Changing a Nanobody Against Caenorhabditis elegans Profilin-1

The binder covered a stretch of β-sheet on Caenorhabditis elegans profilin-1, an actin-binding protein, together with the adjoining loops and helices. This surface mixed aliphatic and aromatic side chains with lysines, arginines and glutamates.

Target sequence: MSGWNAYIDTMTAAAPSIKRCAIVGAADGSVWARTEADNVFKASEEELKTFVALFNDVTQVPAKGADIEGVHYVVPRTEESLIFGKKENTGFFAVKTKSAVLIAVYEGPNEVAAQVRKAVESMQTYLNNAGY

Starting nanobody: EVQLVESGGGLVQAGGSLRLFCAASGFTFSDYSMAWLRQAPGKRREWVALISYAGDYDYADSVKDRFTISRDNAKNTVSLQMNSLKPEDTAIYFCAAETSPWGDEGYEYDYWGQGTQVTVSS

Folding the sequences together gives this model.
Amino acid sequence: MSGWNAYIDTMTAAAPSIKRCAIVGAADGSVWARTEADNVFKASEEELKTFVALFNDVTQVPAKGADIEGVHYVVPRTEESLIFGKKENTGFFAVKTKSAVLIAVYEGPNEVAAQVRKAVESMQTYLNNAGY
Amino acid sequence: EVQLVESGGGLVQAGGSLRLFCAASGFTFSDYSMAWLRQAPGKRREWVALISYAGDYDYADSVKDRFTISRDNAKNTVSLQMNSLKPEDTAIYFCAAETSPWGDEGYEYDYWGQGTQVTVSS
């Protein structure tokens, strides 16, 4: 509990525009940690299973977009281990590690997206280096 | 030289329709996601609609069901059909392109048009 929750705290501290985030298993979308309380990350088990499967072929994602927390996001950009989604003044970044997918939902104008991306990619690198 | 040129703006009465066009040149249009944004006097520029390079799209809640974004990769154009216009839709409308490569500033639109004025009178 405290171990994986510390990574949630690290990401939200690094990019305050992150409103909700989670660390989920890459194979099945099982929740390892998430924001709780007033900022609960509220994605269903079925939604997360579908979401993590997008990383099986990220090149297909921009054609259909992605859903998280019941919200549809247009995906204008993907990379091998990264999906970026947009909806109005909100968006998400999701990155895949060896074992996990990190999901950060942010609010704010486009100028904050770079800070959010940097926070999630730094954690991606850290977890990969740690074998996750 | 990259250019995005908007056209189709003008004065229209509330309840009317306009179709905006954005003509693109100087880059591989089919690789870029395209957006419409607008800026009303005294307001921040806001997102109106986005269409990915692969065809998925969405709208701001305030214009959903009234506006339709589309693209024509053969003509290098993106358009915005605006129906049931309201005085609140009065703004300068900008066409923008999202880079296929990730830029130094993170997420930003790489190219912008000069904008076209839409004025909706009551």
């Amino acid at each position: 509990m405290s171990g994986w929750n510390a990574y949630i705290d690290t990401m939200t501290a690094a990019a305050p525009s992150i409103k909700r985030c989670a660390i989920v298993g890459a194979a099945d979308g099982s929740v390892w940690a998430r924001t709780e309380a007033d900022n609960v990350f509220k994605a269903s088990e079925e939604e997360l299973k579908t979401f993590v499967a997008l990383f099986n072929d990220v090149t297909q994602v921009p054609a259909k977009g992605a859903d998280i927390e019941g919200v549809h996001y247009v995906v204008p950009r993907t990379e091998e281990s990264l999906i970026f989604g947009k909806k109005e003044n909100t968006g998400f970044f999701a990155v895949k590690t060896k074992s996990a997918v990190l999901i950060a939902v942010y609010e704010g104008p486009n100028e904050v997206a770079a800070q959010v991306r940097k926070a999630v990619e730094s954690m991606q690198t850290y977890l990969n280096n740690a074998g996750y | 030289e990259v250019q995005l040129v908007e056209s189709g703006g003008g004065l229209v009465q509330a309840g009317g329709s306009l179709r905006l066009f954005c003509a693109a040149s100087g880059f591989t249009f089919s690789d870029y996601s395209m957006a419409w944004l607008r800026q009303a006097p005294g307001k921040r520029r806001e997102w109106v609609a986005l269409i990915s390079y692969a065809g998925d799209y969405d709208y701001a809640d305030s214009v959903k069901d009234r506006f339709t974004i589309s693209r024509d990769n053969a003509k290098n154009t993106v358009s915005l059909q605006m129906n049931s216009l309201k005085p609140e839709d009065t703004a300068i409308y900008f066409c923008a392109a999202e880079t296929s490569p990730w830029g130094d500033e993170g997420y930003e639109y790489d190219y912008w048009g000069q904008g076209t004025q839409v004025t909706v009178s009551s």

Every structure and outcome here reflects a computed prediction, not a laboratory result. Residues are numbered sequentially along each chain, not by an antibody scheme.

At the outset, Ser33 in the binder's first complementarity-determining region (CDR1) met target Pro76. CDR2 and the nearby framework covered target Pro62 to Lys64, His72, Val74 and Lys86 to Glu88. In CDR3, Glu98 paired with target Lys86, while Trp102 lay against target Arg77, Phe84, Phe93 and Arg117. Each mutant was made from, and compared with, the best design so far, called the template.

1. Trp102→Asp and Gly103→Glu, applied to CDR3, yielded a predicted binder equivalent to the template. Asp102 gave up the tryptophan's packing against the target's phenylalanines, while Glu103 formed a salt bridge with target Lys118 and binder Ser100 hydrogen-bonded to target Arg117. New polar contacts may have offset the lost packing. Neither change was kept.

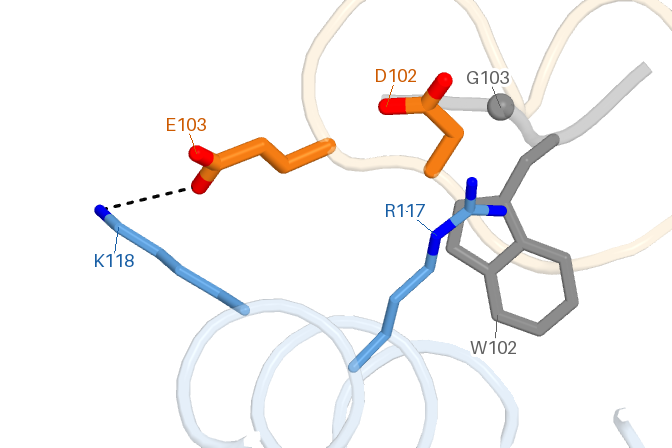
Trp102→Asp and Gly103→Glu near target Arg117 and Lys118, with old side chains gray, new ones orange and target residues blue. Here and below, any dashes link polar atoms that lie close in one sampled model; the discussion ignores those that don't recur across predictions.

2. The predicted binding of the Ser100→Phe, Gly106→Thr mutant paralleled that of the template. Phe100 spread across target Arg77, Glu79, Leu82, Phe84 and Phe93, and Thr106 met target Ala114, but binder Trp102 lost target Arg117. The added contacts brought no evident advantage, and the template stood.

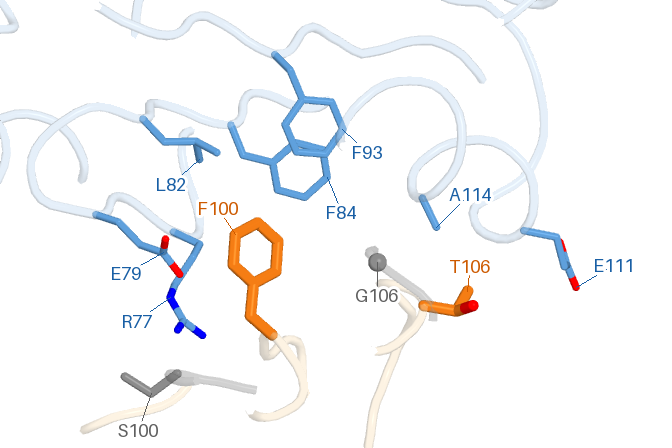
Ser100→Phe and Gly106→Thr with target Arg77, Glu79, Leu82, Phe84, Phe93 and Ala114.

3. Gly103→Ser and Asp104→Gly made no appreciable difference to predicted complex formation. Neither position had held a steady contact, and the new residues only grazed the target around Glu79, which suggested that both were peripheral in this loop. The changes were dropped.

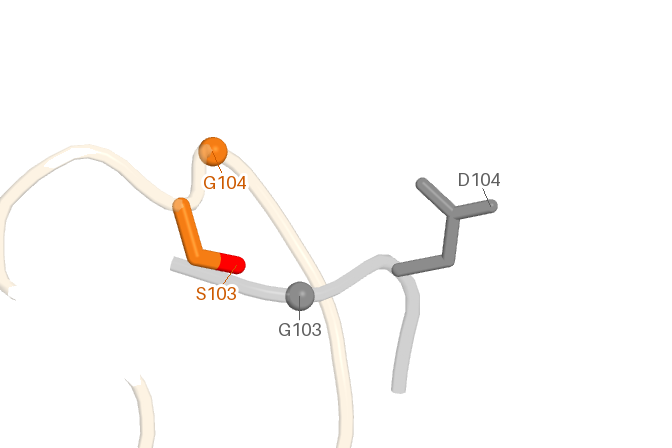
Gly103→Ser and Asp104→Gly, with no target residue near enough to draw.

4. With Thr99→Ser, Ser100→Phe and Pro101→Asp, the complex was predicted to form slightly more readily. All three positions had merely brushed target Arg77; now the backbone of Phe100 hydrogen-bonded to it, and binder Asp58 also met target His72. Removing the proline may have let the loop adjust, although no single change could be credited. This mutant became the template.

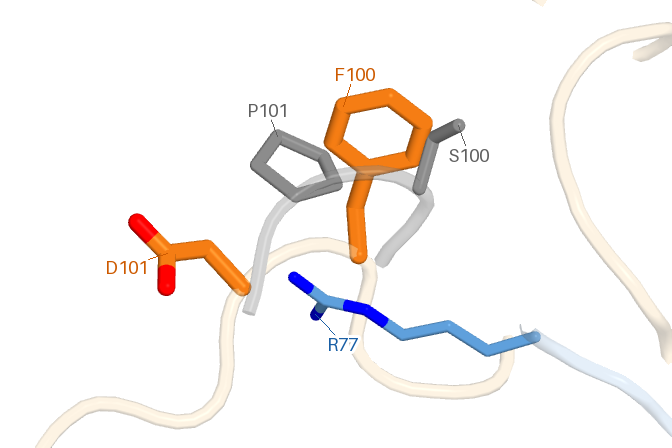
Ser100→Phe and Pro101→Asp beside target Arg77.

5. The Asp58→Ser, Glu98→Gln, Trp102→Phe mutant was predicted to perform far worse than the template. Neutralizing the two acids removed salt bridges to target Lys87 and Lys86, respectively, and binder Ser33 lost its hydrogen bond to target Pro76. Phe102 still packed broadly, though no longer against target Phe93. Lost charge pairing was a plausible cause, but the changes were not separated, and all were discarded.

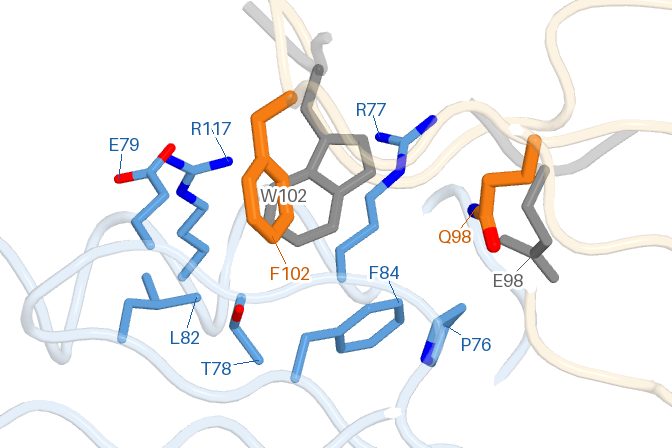
Trp102→Phe and Glu98→Gln with target Pro76 to Glu79, Leu82, Phe84 and Arg117.

6. Leu50→Val, in CDR2, yielded a looser predicted binder. Leucine had reached both Val74 and Lys86 of the target, whereas valine reached only Val74. Binder Ser33 also lost target Pro76, and binder Trp47 lost target Lys87. The shorter, β-branched side chain probably filled this space less well, so leucine stayed.

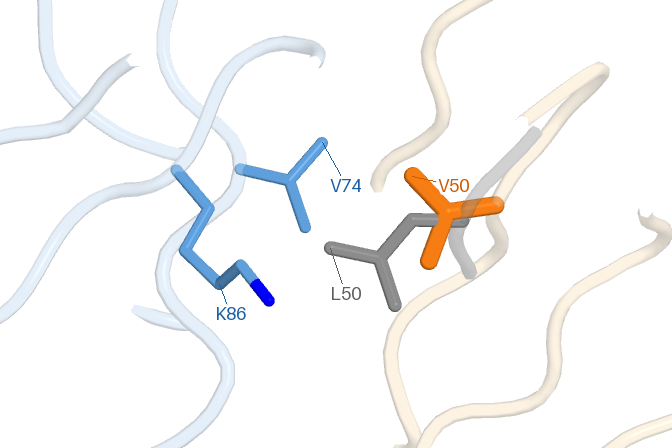
Leu50→Val beside target Val74 and Lys86.

7. In predicted binding, the Trp102→Thr, Glu105→Ser, Gly106→Thr mutant far outperformed the template. Thr102 packed against and hydrogen-bonded to target Arg77, while Ser105 and Thr106 made only glancing contact. The unchanged binder Tyr107 now lay against target Arg77 and Phe93 and hydrogen-bonded to Arg117. The loop had apparently rearranged to seat tyrosine where tryptophan had been. Removing tryptophan had not sufficed in mutant 1, so the gain belonged to the set, which was carried forward.

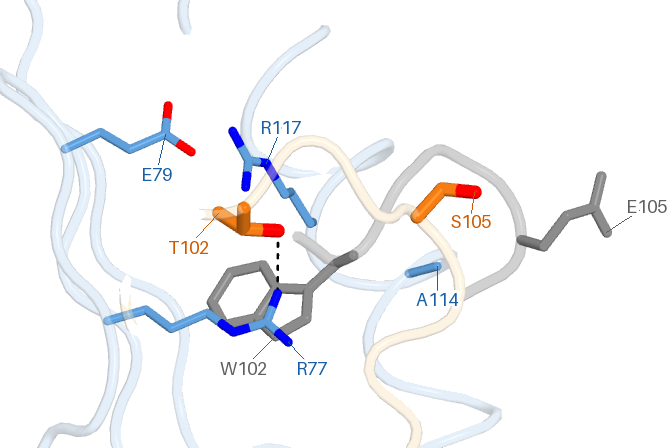
Trp102→Thr and Glu105→Ser with target Arg77, Glu79, Ala114 and Arg117.

8. Ser99→Asp, Phe100→Ser and Glu108→Asp had little consequence for predicted complex formation. The shorter Asp108 traded packing against target Glu111 for packing and a hydrogen bond with Asn110, yet remained near Glu111's like charge. Position 99 lost its backbone hydrogen bond to target Arg77 as binder Asp101 and Thr102 gained theirs. These exchanges seemed to cancel, and the template was retained.

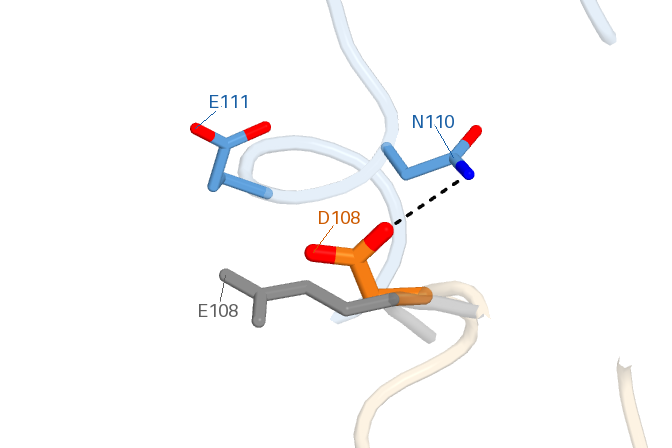
Glu108→Asp beside target Asn110 and Glu111.

9. With Glu98→Phe, Ser99→Asp and Ser105→Asp, the complex was predicted to form less readily. Phe98 exchanged the salt bridge to target Lys86 for packing against Pro76, Arg77 and Phe84, and position 99 again lost its bond to Arg77. Binder Asp105 paired with target Arg77 and Arg117 but approached the acidic Glu79. Such mixed contacts singled out no cause, and the mutant was set aside.

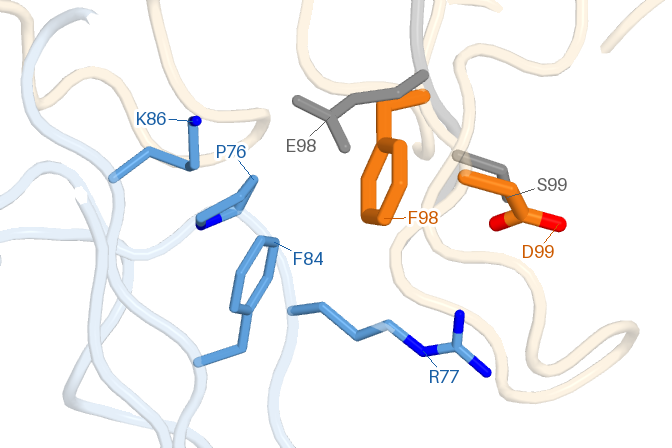
Glu98→Phe and Ser99→Asp with target Pro76, Arg77, Phe84 and Lys86.

10. The mutant combining Tyr57→Phe, Glu98→Phe, Phe100→Ser, Gly103→Ser and Glu108→Asp was predicted to perform slightly better than the template. Phe98 again covered target Pro76, Arg77 and Phe84, and Asp108 hydrogen-bonded to target Asn110. Binder positions 57, 100 and 103 made little or no contact. Nonpolar packing could apparently replace the salt bridge to target Lys86 in this setting, and all five changes were adopted.

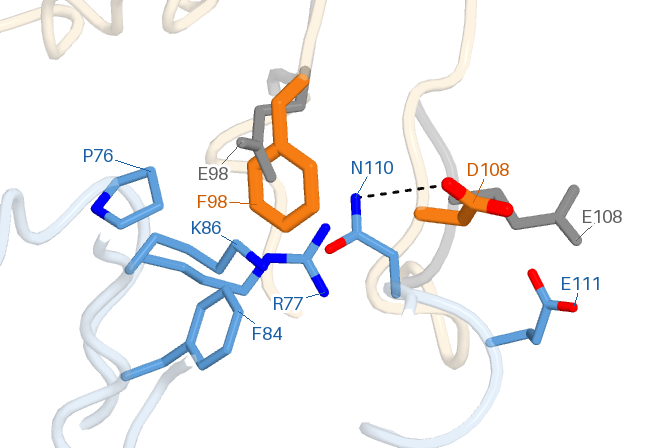
Glu98→Phe and Glu108→Asp with target Pro76, Arg77, Phe84, Lys86, Asn110 and Glu111.

11. Leu50→Met and Ser99→Asp yielded a binder of about the same predicted strength. Methionine kept leucine's contact with target Val74 and extended to Pro76. Asp99 preserved the hydrogen bond to target Arg77, which ran through the binder's backbone. The extra reach gave no clear benefit in this pairing, and the template stayed.

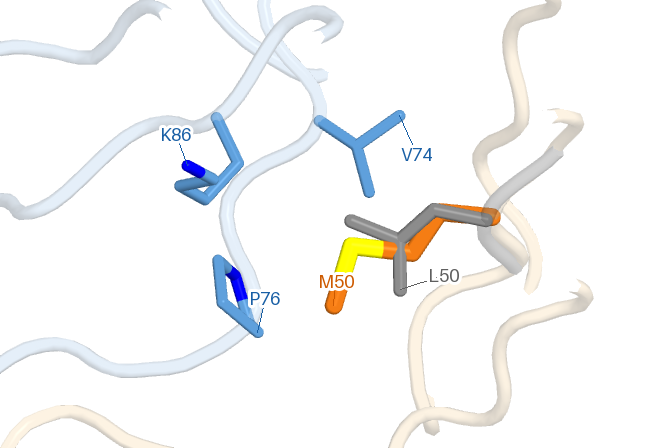
Leu50→Met with target Val74, Pro76 and Lys86.

12. The predicted binding of the Ser33→Trp mutant fell far below that of the template. This CDR1 serine had only skimmed target Pro76, whereas tryptophan pressed against Pro62, Val74, Val75 and Pro76. The binder shifted, its Trp47 losing target Lys87 and Glu88 and its Leu50 losing target Val74. The indole was probably too bulky for the established fit, and serine was retained.

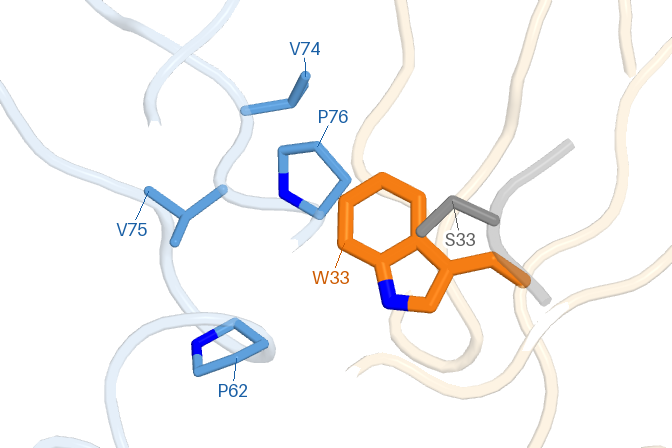
Ser33→Trp with target Pro62, Val74, Val75 and Pro76.

13. Thr102→Asp left predicted complex formation essentially unchanged. Threonine had rested against target Glu79; aspartate stayed there and added salt bridges to target Arg77 and Arg117. Repulsion from Glu79, along with lost backbone hydrogen bonds from binder Asp104 and Thr106 to Arg77, may have cancelled the attraction. The change was not kept.

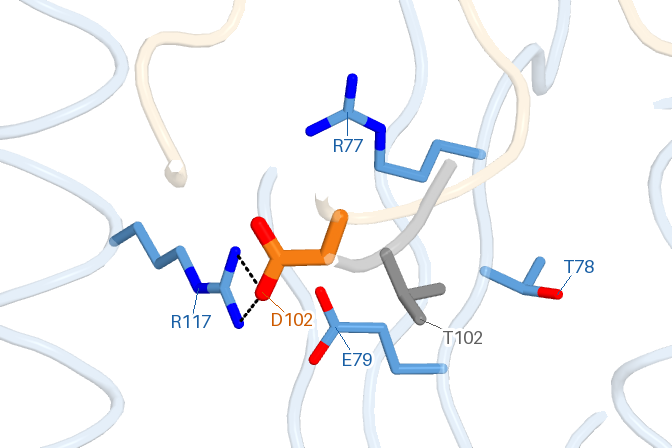
Thr102→Asp with target Arg77, Thr78, Glu79 and Arg117.

14. With Ser99→Asp alone, the complex was predicted to form about as readily as before. Both residues hydrogen-bonded to target Arg77 through the backbone, which probably explained why the side chain mattered little here. Serine remained in the template.

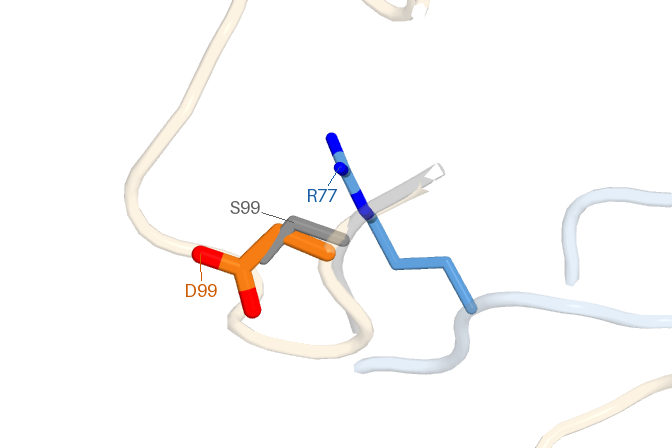
Ser99→Asp beside target Arg77.

15. The Leu50→Met, Ser105→Asp mutant was predicted to perform slightly better than the template. Met50 added target Pro76 to the existing Val74 contact, while position 105 went from brushing target Ala114 to having no stable partner. Methionine had packed likewise without benefit in mutant 11, so the contacts did not fully explain the gain; longer-range attraction between Asp105 and the target's arginines was one possibility. Both changes were adopted.

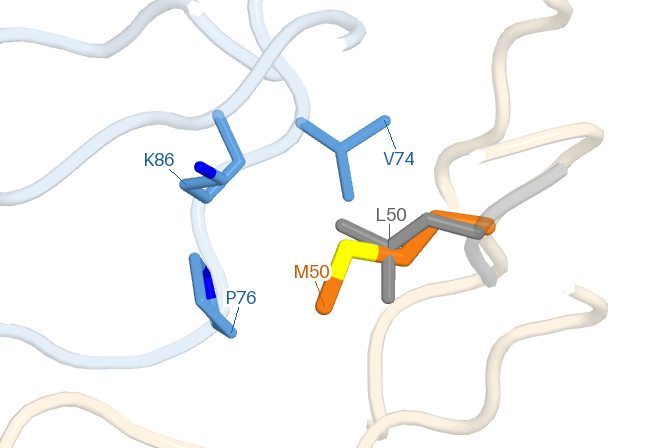
Leu50→Met beside target Val74, Pro76 and Lys86.

16. Tyr107→Met yielded a predicted binder comparable to the template. Methionine lost the hydrogen bond to target Arg117 but kept the packing against Arg77, Phe84, Phe93, Ala113 and Arg117, adding Ala114. Covering this patch seemed to matter more than having a ring or hydroxyl. Tyrosine stayed.

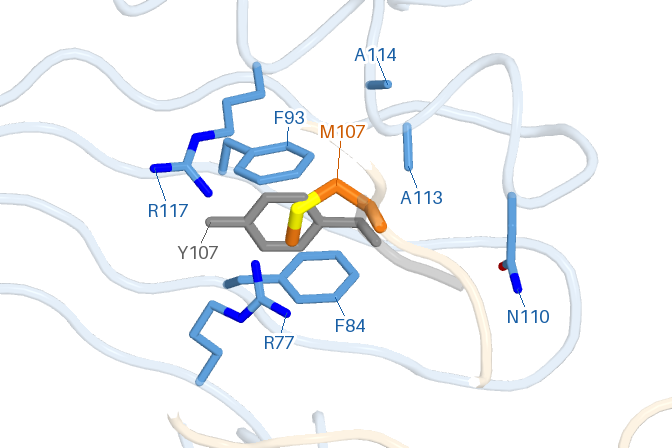
Tyr107→Met with target Arg77, Phe84, Phe93, Ala113, Ala114 and Arg117.

17. The predicted binding of the Thr106→Tyr mutant matched that of the template. Either residue engaged target Arg77 through its backbone, and the larger ring found no packing partner on the target. Threonine was retained.

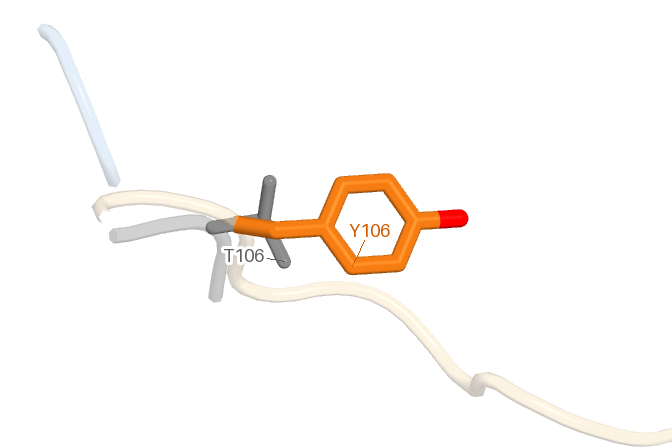
Thr106→Tyr, with no target residue near enough to draw.

Mutant 15 was the best design overall, with a confidently modelled interface and far better predicted binding than the start. It carried Leu50→Met, Tyr57→Phe, Glu98→Phe, Thr99→Ser, Pro101→Asp, Trp102→Thr, Gly103→Ser, Glu105→Asp, Gly106→Thr and Glu108→Asp; position 100 had returned to serine.

Final sequence: EVQLVESGGGLVQAGGSLRLFCAASGFTFSDYSMAWLRQAPGKRREWVAMISYAGDFDYADSVKDRFTISRDNAKNTVSLQMNSLKPEDTAIYFCAAFSSDTSDDTYDYDYWGQGTQVTVSS

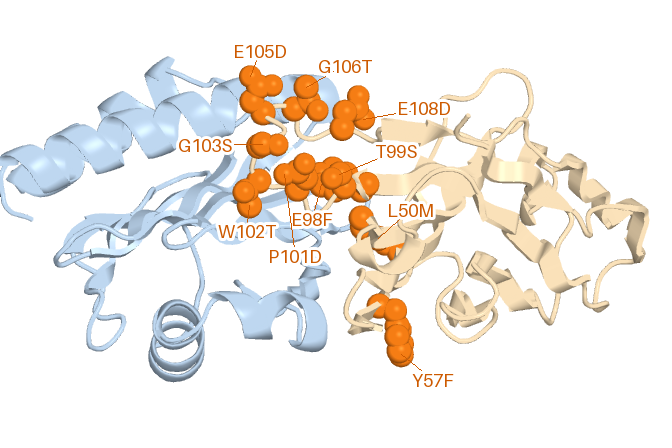
The final complex, with the target pale blue, the binder pale orange and side chains that differ from the start as orange spheres.

The predictions favored a binder that held two neighboring areas. On one side, a long nonpolar residue at binder position 50, leucine or methionine, covered target Val74, and a small residue at 33 sat beside target Pro76. Binder Asp58 and Asp61 paired with target Lys87, and Trp47 packed alongside, though none of these three was tested alone. On the other side, tyrosine or methionine at binder position 107 covered target Phe84 and Phe93, accompanied by Phe98 and a small polar residue at 102. The CDR3 backbone hydrogen-bonded to target Arg77 at positions 99 and 106, where other side chains could be tolerated.

The predictions disfavored bulk at 33, shortening at 50, and removal of the acids at 58 and 98 together with phenylalanine at 102. Acids that paired with the target's Arg77 and Arg117 together also approached its Glu79, and those designs showed no predicted gain.